# Antibody replacements against a Burkholderiaceae helix-turn-helix protein

The target was a helix-turn-helix protein from Burkholderiaceae, possibly one domain of a longer chain. Its site spanned helical surfaces and adjoining loops, mixing basic side chains with aromatic and aliphatic ones.

Target sequence: MAQEKMLDAVLRQLAETRGTWPEISERSGVPYQTLTKIACRIHADPRVSTVQSLFDYFAGRPEHSSTTESSHASH

Starting antibody Fv: VH: EVQLLESGGGLVQPGGSLRLSCAASGFTFSKYLMSWVRQAPGKGLELVSDIDDLITGYATYYSDSVKDRFTISRDDSKNTLYLQMNSLRAEDTAVYYCTVSEMYTPIYWGQGTLVTVSS VL: DIQLTQSPSSLSASVGDRVTITCRASQSVSDDDDKFLHWYQQKPGKAPKLLIYRASNLESGVPSRFSGSGSGTDFTLTISSLQPEDFATYYCQHDFNGIMTFGGGTKVEIK

All structures and binding outcomes came from computational prediction, and none was measured. Numbering runs sequentially along each chain. Each candidate was compared with the parent, the best design up to that point.

## Light-chain A55→G

Light-chain A55, in CDR-L2, had no steady target contact. Following A55→G, predicted binding was essentially unaltered. Glycine made no steady contact either, so the lost methyl group probably mattered little. The parent stayed.

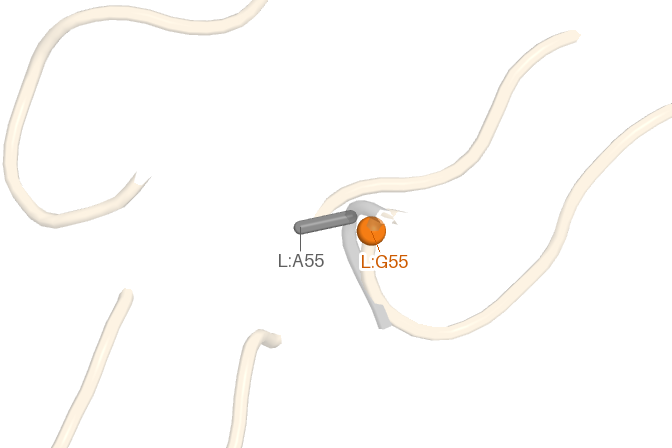
Light-chain A55→G, with the old side chain gray and the new orange; target residues, blue in close-ups, are too distant to appear here. The close-ups each come from a single predicted structure, whose polar contacts are dashed; the text counts only contacts that most of the models share.

## Heavy-chain D53→Q/T56→Y

In CDR-H2, D53 formed a salt bridge with target R41, and T56 rested against target A15. Predicted affinity after D53→Q/T56→Y turned out lower, and both were dropped. The candidate could not be placed reliably. Lost charge or a crowding ring could have been responsible.

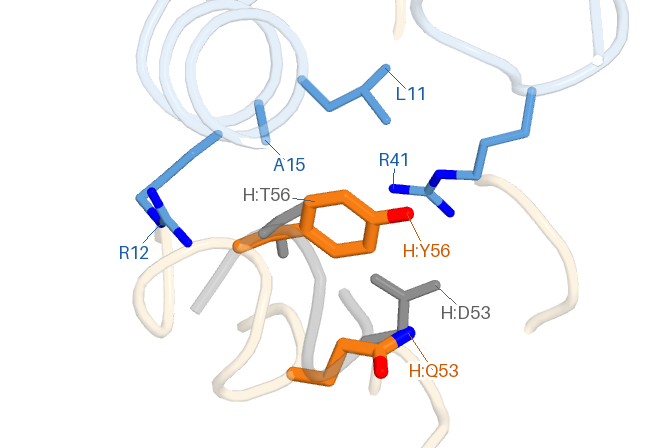
Heavy-chain D53→Q/T56→Y with target L11, R12, A15 and R41.

## Heavy-chain D50→E/light-chain D31→W

Heavy-chain D50 paired with target R18. Light-chain D31 lay against target Y32 and hydrogen-bonded to the Q33 backbone. The predicted effect of D50→E/D31→W was a large reduction in binding, so the parent stayed. No trustworthy pose emerged. A longer acid might have misaligned the salt bridge, or tryptophan might have disrupted the backbone bond.

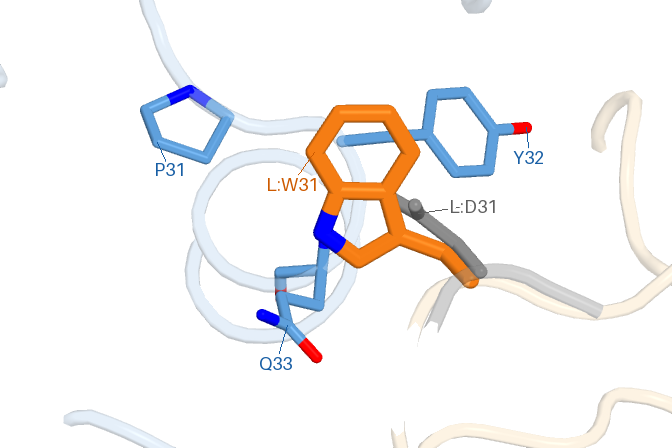
Light-chain D31→W, laid onto the earlier pose, with target P31, Y32 and Q33.

## Heavy-chain I55→S/M103→Y

I55 touched target L11, while M103, in CDR-H3, lay against target C40 and I42. When I55→S/M103→Y was introduced, modelled binding declined, and the pair was discarded. The pose was uncertain. Serine offers little nonpolar surface and tyrosine is less adaptable than methionine, but their effects could not be separated.

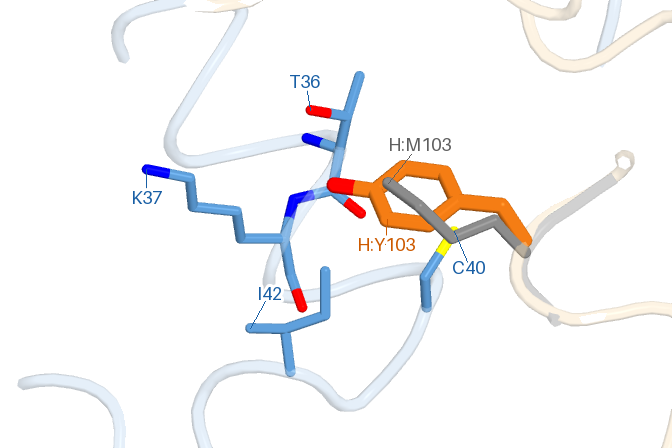
Heavy-chain M103→Y, laid onto the earlier pose, with target T36, K37, C40 and I42.

## Light-chain G98→L

Light-chain G98, in CDR-L3, only grazed target R18 and W21. For predicted binding, G98→L was strongly detrimental and was rejected. With no dependable pose, the cause remained an inference: leucine may have lacked room, or the loop may have needed glycine's backbone freedom.

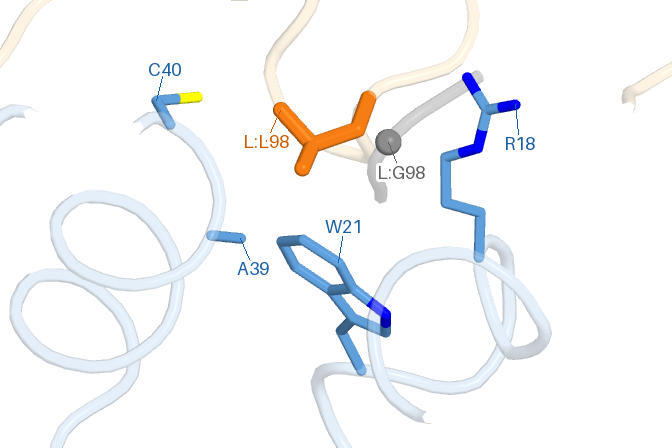
Light-chain G98→L with target R18, W21, A39 and C40.

## Heavy-chain D50→L

Heavy-chain D50 supplied the salt bridge to target R18. Following D50→L, computed binding was reduced, and aspartate was retained. The complex could not be modelled with confidence. Leucine cannot balance arginine's charge, and the earlier glutamate candidate hinted that length mattered too, although it carried a second replacement.

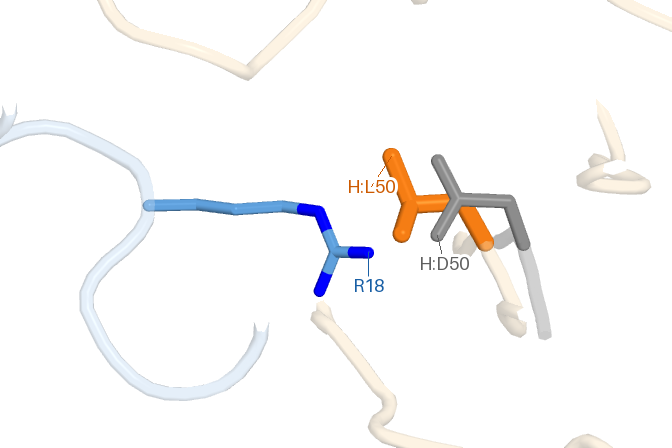
Heavy-chain D50→L with target R18.

## Heavy-chain T56→A/light-chain F96→H

Heavy-chain T56 touched target A15. Light-chain F96 lay against target P22 and Y32, and its backbone hydrogen-bonded to Y32. Predicted affinity after T56→A/F96→H turned out about the same, so the parent stayed.

Alanine only brushed the helix around A15. Histidine kept contact and a hydrogen bond with Y32, while light-chain N97 gained P22 contact and hydrogen bonds to Y32. These gains may have offset losses, including light-chain D34's contact with target Q33.

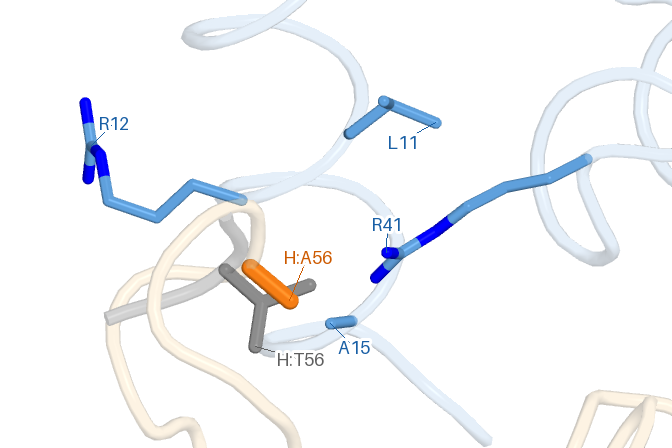
Heavy-chain T56→A with target L11, R12, A15 and R41.

## Heavy-chain Y104→Q

Heavy-chain Y104 sat against target R18, W21 and C40. The predicted effect of Y104→Q on binding was neutral, and tyrosine was kept. Glutamine only skimmed R18 and W21, so the contacts did not explain this tolerance.

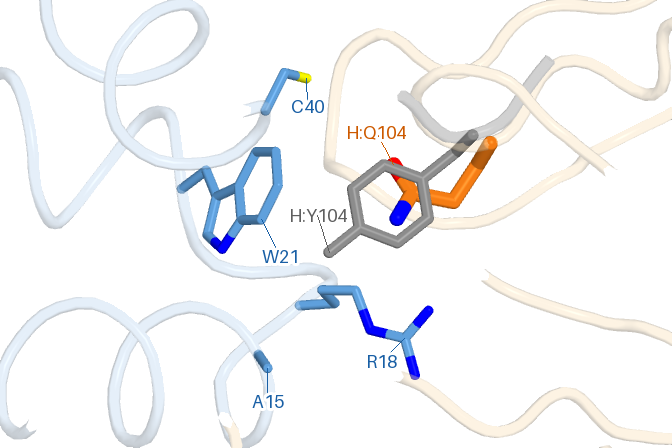
Heavy-chain Y104→Q with target A15, R18, W21 and C40.

## Light-chain F96→Q

Light-chain F96 bridged target P22 and Y32. When F96→Q was introduced alone, modelled binding held steady, and the parent stayed. Glutamine still lay against Y32 but lost P22 and the backbone hydrogen bond. Among other shifts, light-chain D31 gained a salt bridge to target K37. A ring therefore seemed dispensable if the side chain still reached Y32.

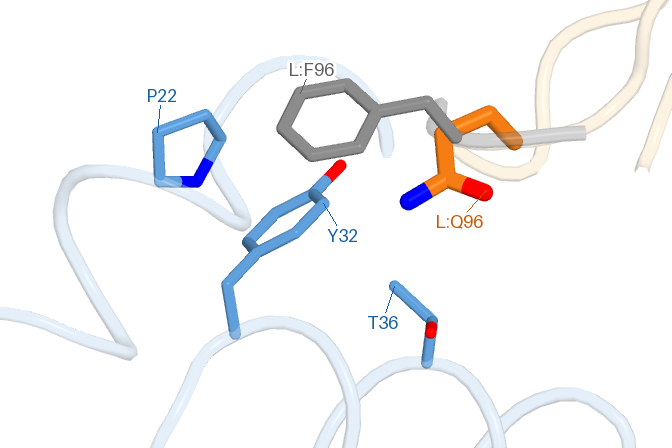
Light-chain F96→Q with target P22, Y32 and T36.

## Heavy-chain I55→V

Heavy-chain I55 rested on target L11. For predicted binding, I55→V was neutral and was not adopted. Valine preserved the contact, suggesting that a smaller branched hydrophobic side chain sufficed.

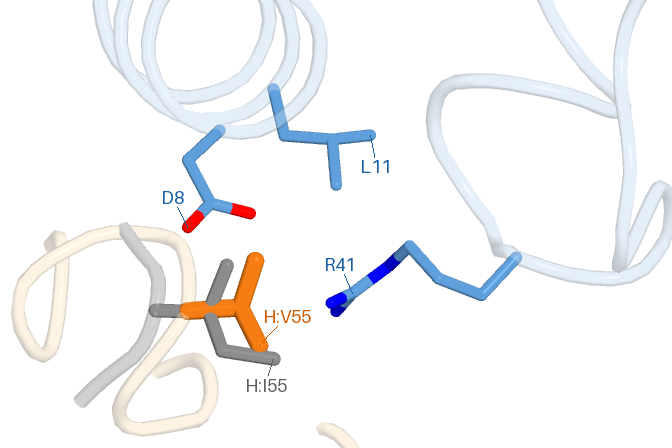
Heavy-chain I55→V with target D8, L11 and R41.

## Heavy-chain D52→Y/light-chain D34→F

Heavy-chain D52 grazed target A15 and R41, and light-chain D34 touched target Q33. Following D52→Y/D34→F, predicted binding was enhanced, and this candidate became the parent.

Tyrosine only brushed A15, A39 and R41, whereas phenylalanine settled against target K37 and I42, whose nonpolar carbons suit a ring. Light-chain D33 gained a salt bridge to K37 and heavy-chain I55 reached target D8, although light-chain D31 lost target Y32 and F96 lost target P22. The added packing plausibly helped, but neither replacement was tested alone.

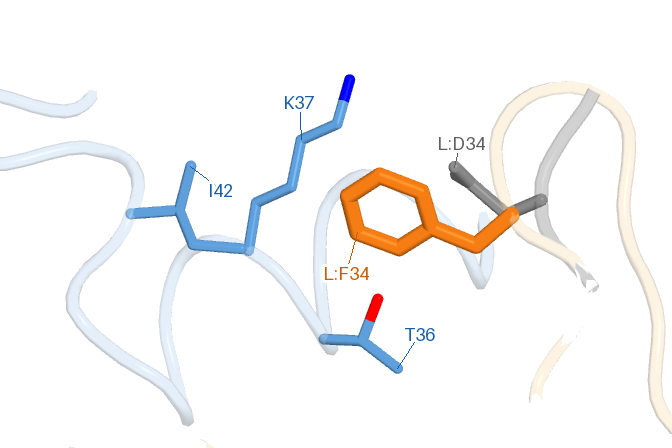
Light-chain D34→F, with the old binder laid onto the new pose, beside target T36, K37 and I42.

## Light-chain F36→Y

In the new parent, light-chain F36 lay against target T36. Predicted affinity after F36→Y turned out higher, and the replacement was carried forward.

Tyrosine kept the packing and added a hydrogen bond to the threonine. Light-chain D31 regained target Y32 and the Q33 backbone bond, and light-chain F96 regained target P22. The hydroxyl probably anchored the ring and steadied its neighbors.

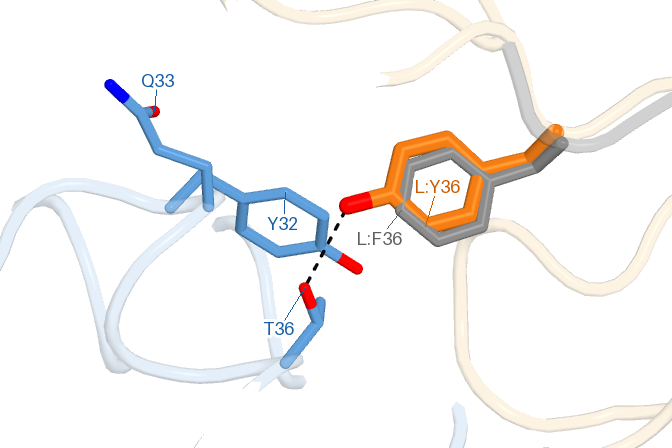
Light-chain F36→Y with target Y32, Q33 and T36.

## Heavy-chain M103→Q

Heavy-chain M103 covered target C40 and I42. The predicted effect of M103→Q on binding was neutral, so methionine stayed. Glutamine maintained both contacts, suggesting that a flexible, unbranched stem of similar reach mattered more than hydrophobicity.

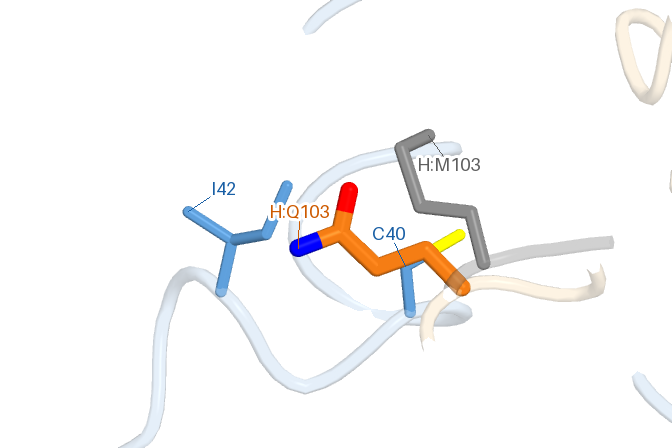
Heavy-chain M103→Q with target C40 and I42.

## Heavy-chain T56→A/light-chain I99→W

Heavy-chain T56 touched target A15, and light-chain I99 lay against target R18 and G19. When T56→A/I99→W was introduced, modelled binding declined sharply, and both were discarded.

Alanine again only brushed the helix, and tryptophan hardly reached R18. Heavy-chain Y104 lost target W21, and light-chain D31 exchanged its target Y32 and Q33 interactions for a K37 salt bridge. Tryptophan's bulk was the likelier cause, since T56→A had been tolerated earlier, though with a different partner and parent.

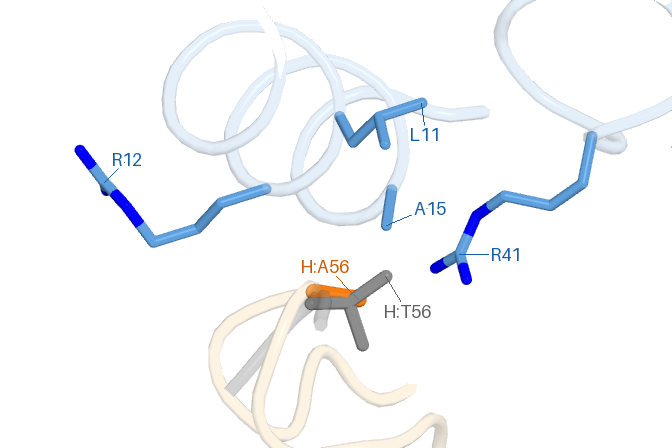
Heavy-chain T56→A with target L11, R12, A15 and R41.

## Light-chain F96→G

Light-chain F96 contacted target P22 and Y32, with a backbone hydrogen bond to the latter. For predicted binding, F96→G was detrimental, and the parent stayed. Glycine only skimmed target Y32 and T36, and light-chain D31 and heavy-chain Y104 shifted as in the previous candidate. Unlike histidine or glutamine, it offered Y32 no side chain, which probably explained the difference.

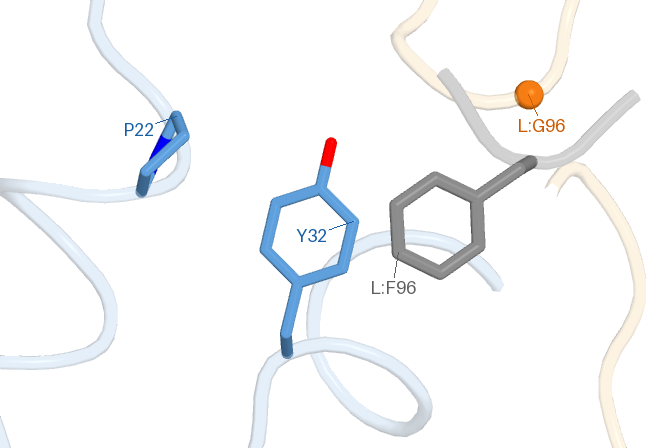
Light-chain F96→G with target P22 and Y32.

## Light-chain M100→F

Light-chain M100, in CDR-L3, had no steady target contact. Following M100→F, predicted binding was enhanced, and the replacement was kept.

Phenylalanine had no steady contact either. Heavy-chain Y104 gained target A39 and light-chain Y36 gained target Y32, while some contacts with target R18 and G19 disappeared. The ring may have repositioned neighboring loops, but the contacts did not settle the cause.

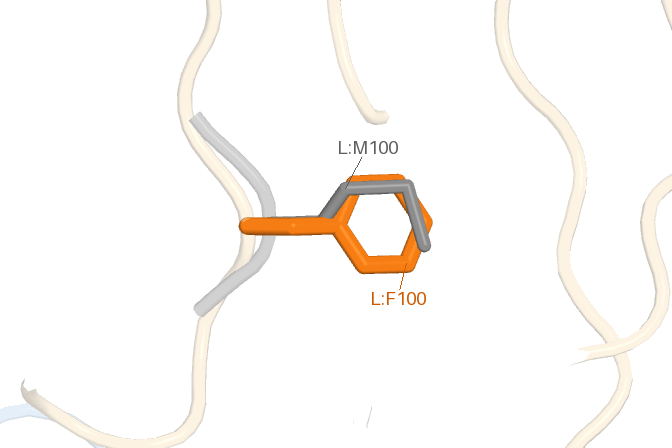
Light-chain M100→F, with no target residue close enough to be drawn.

## The resulting design

The best design combined heavy-chain D52→Y with light-chain D34→F/F36→Y/M100→F. Its predicted binding was far better than the starting design's, and its modelled interface was moderately confident.

Final sequence: VH: EVQLLESGGGLVQPGGSLRLSCAASGFTFSKYLMSWVRQAPGKGLELVSDIYDLITGYATYYSDSVKDRFTISRDDSKNTLYLQMNSLRAEDTAVYYCTVSEMYTPIYWGQGTLVTVSS VL: DIQLTQSPSSLSASVGDRVTITCRASQSVSDDDFKYLHWYQQKPGKAPKLLIYRASNLESGVPSRFSGSGSGTDFTLTISSLQPEDFATYYCQHDFNGIFTFGGGTKVEIK

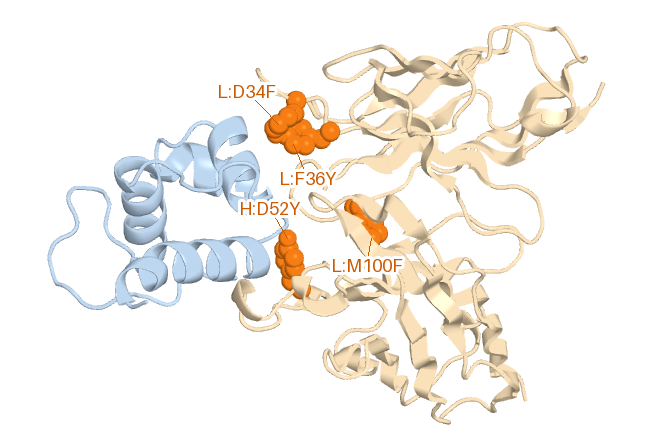
The final complex, with the target pale blue, the binder pale orange and changed side chains as orange spheres.

## What the target wanted from a binder

The predictions favored acids facing the target's basic residues: heavy-chain D50 at R18, heavy-chain D53 at R41 and light-chain D33 at K37. Only D50 was probed alone.

They also favored a light-chain tyrosine at 36, packing and hydrogen-bonding against target T36, and a phenylalanine at 100 behind the interface. Light-chain F34 over target K37 and I42 and heavy-chain Y52, finally against target R41, were supported only as a pair.

Other positions allowed some choice. Light-chain 96 needed a side chain reaching target Y32, heavy-chain 55 accepted isoleucine or valine at target L11, and heavy-chain 103 accepted methionine or glutamine over target C40 and I42. Heavy-chain 104 tolerated glutamine.

The predictions disfavored leucine at heavy-chain 50 or light-chain 98, and glycine at light-chain 96. Large rings at heavy-chain 56 or 103 and light-chain 31 or 99 also warranted caution, although each appeared only alongside another replacement.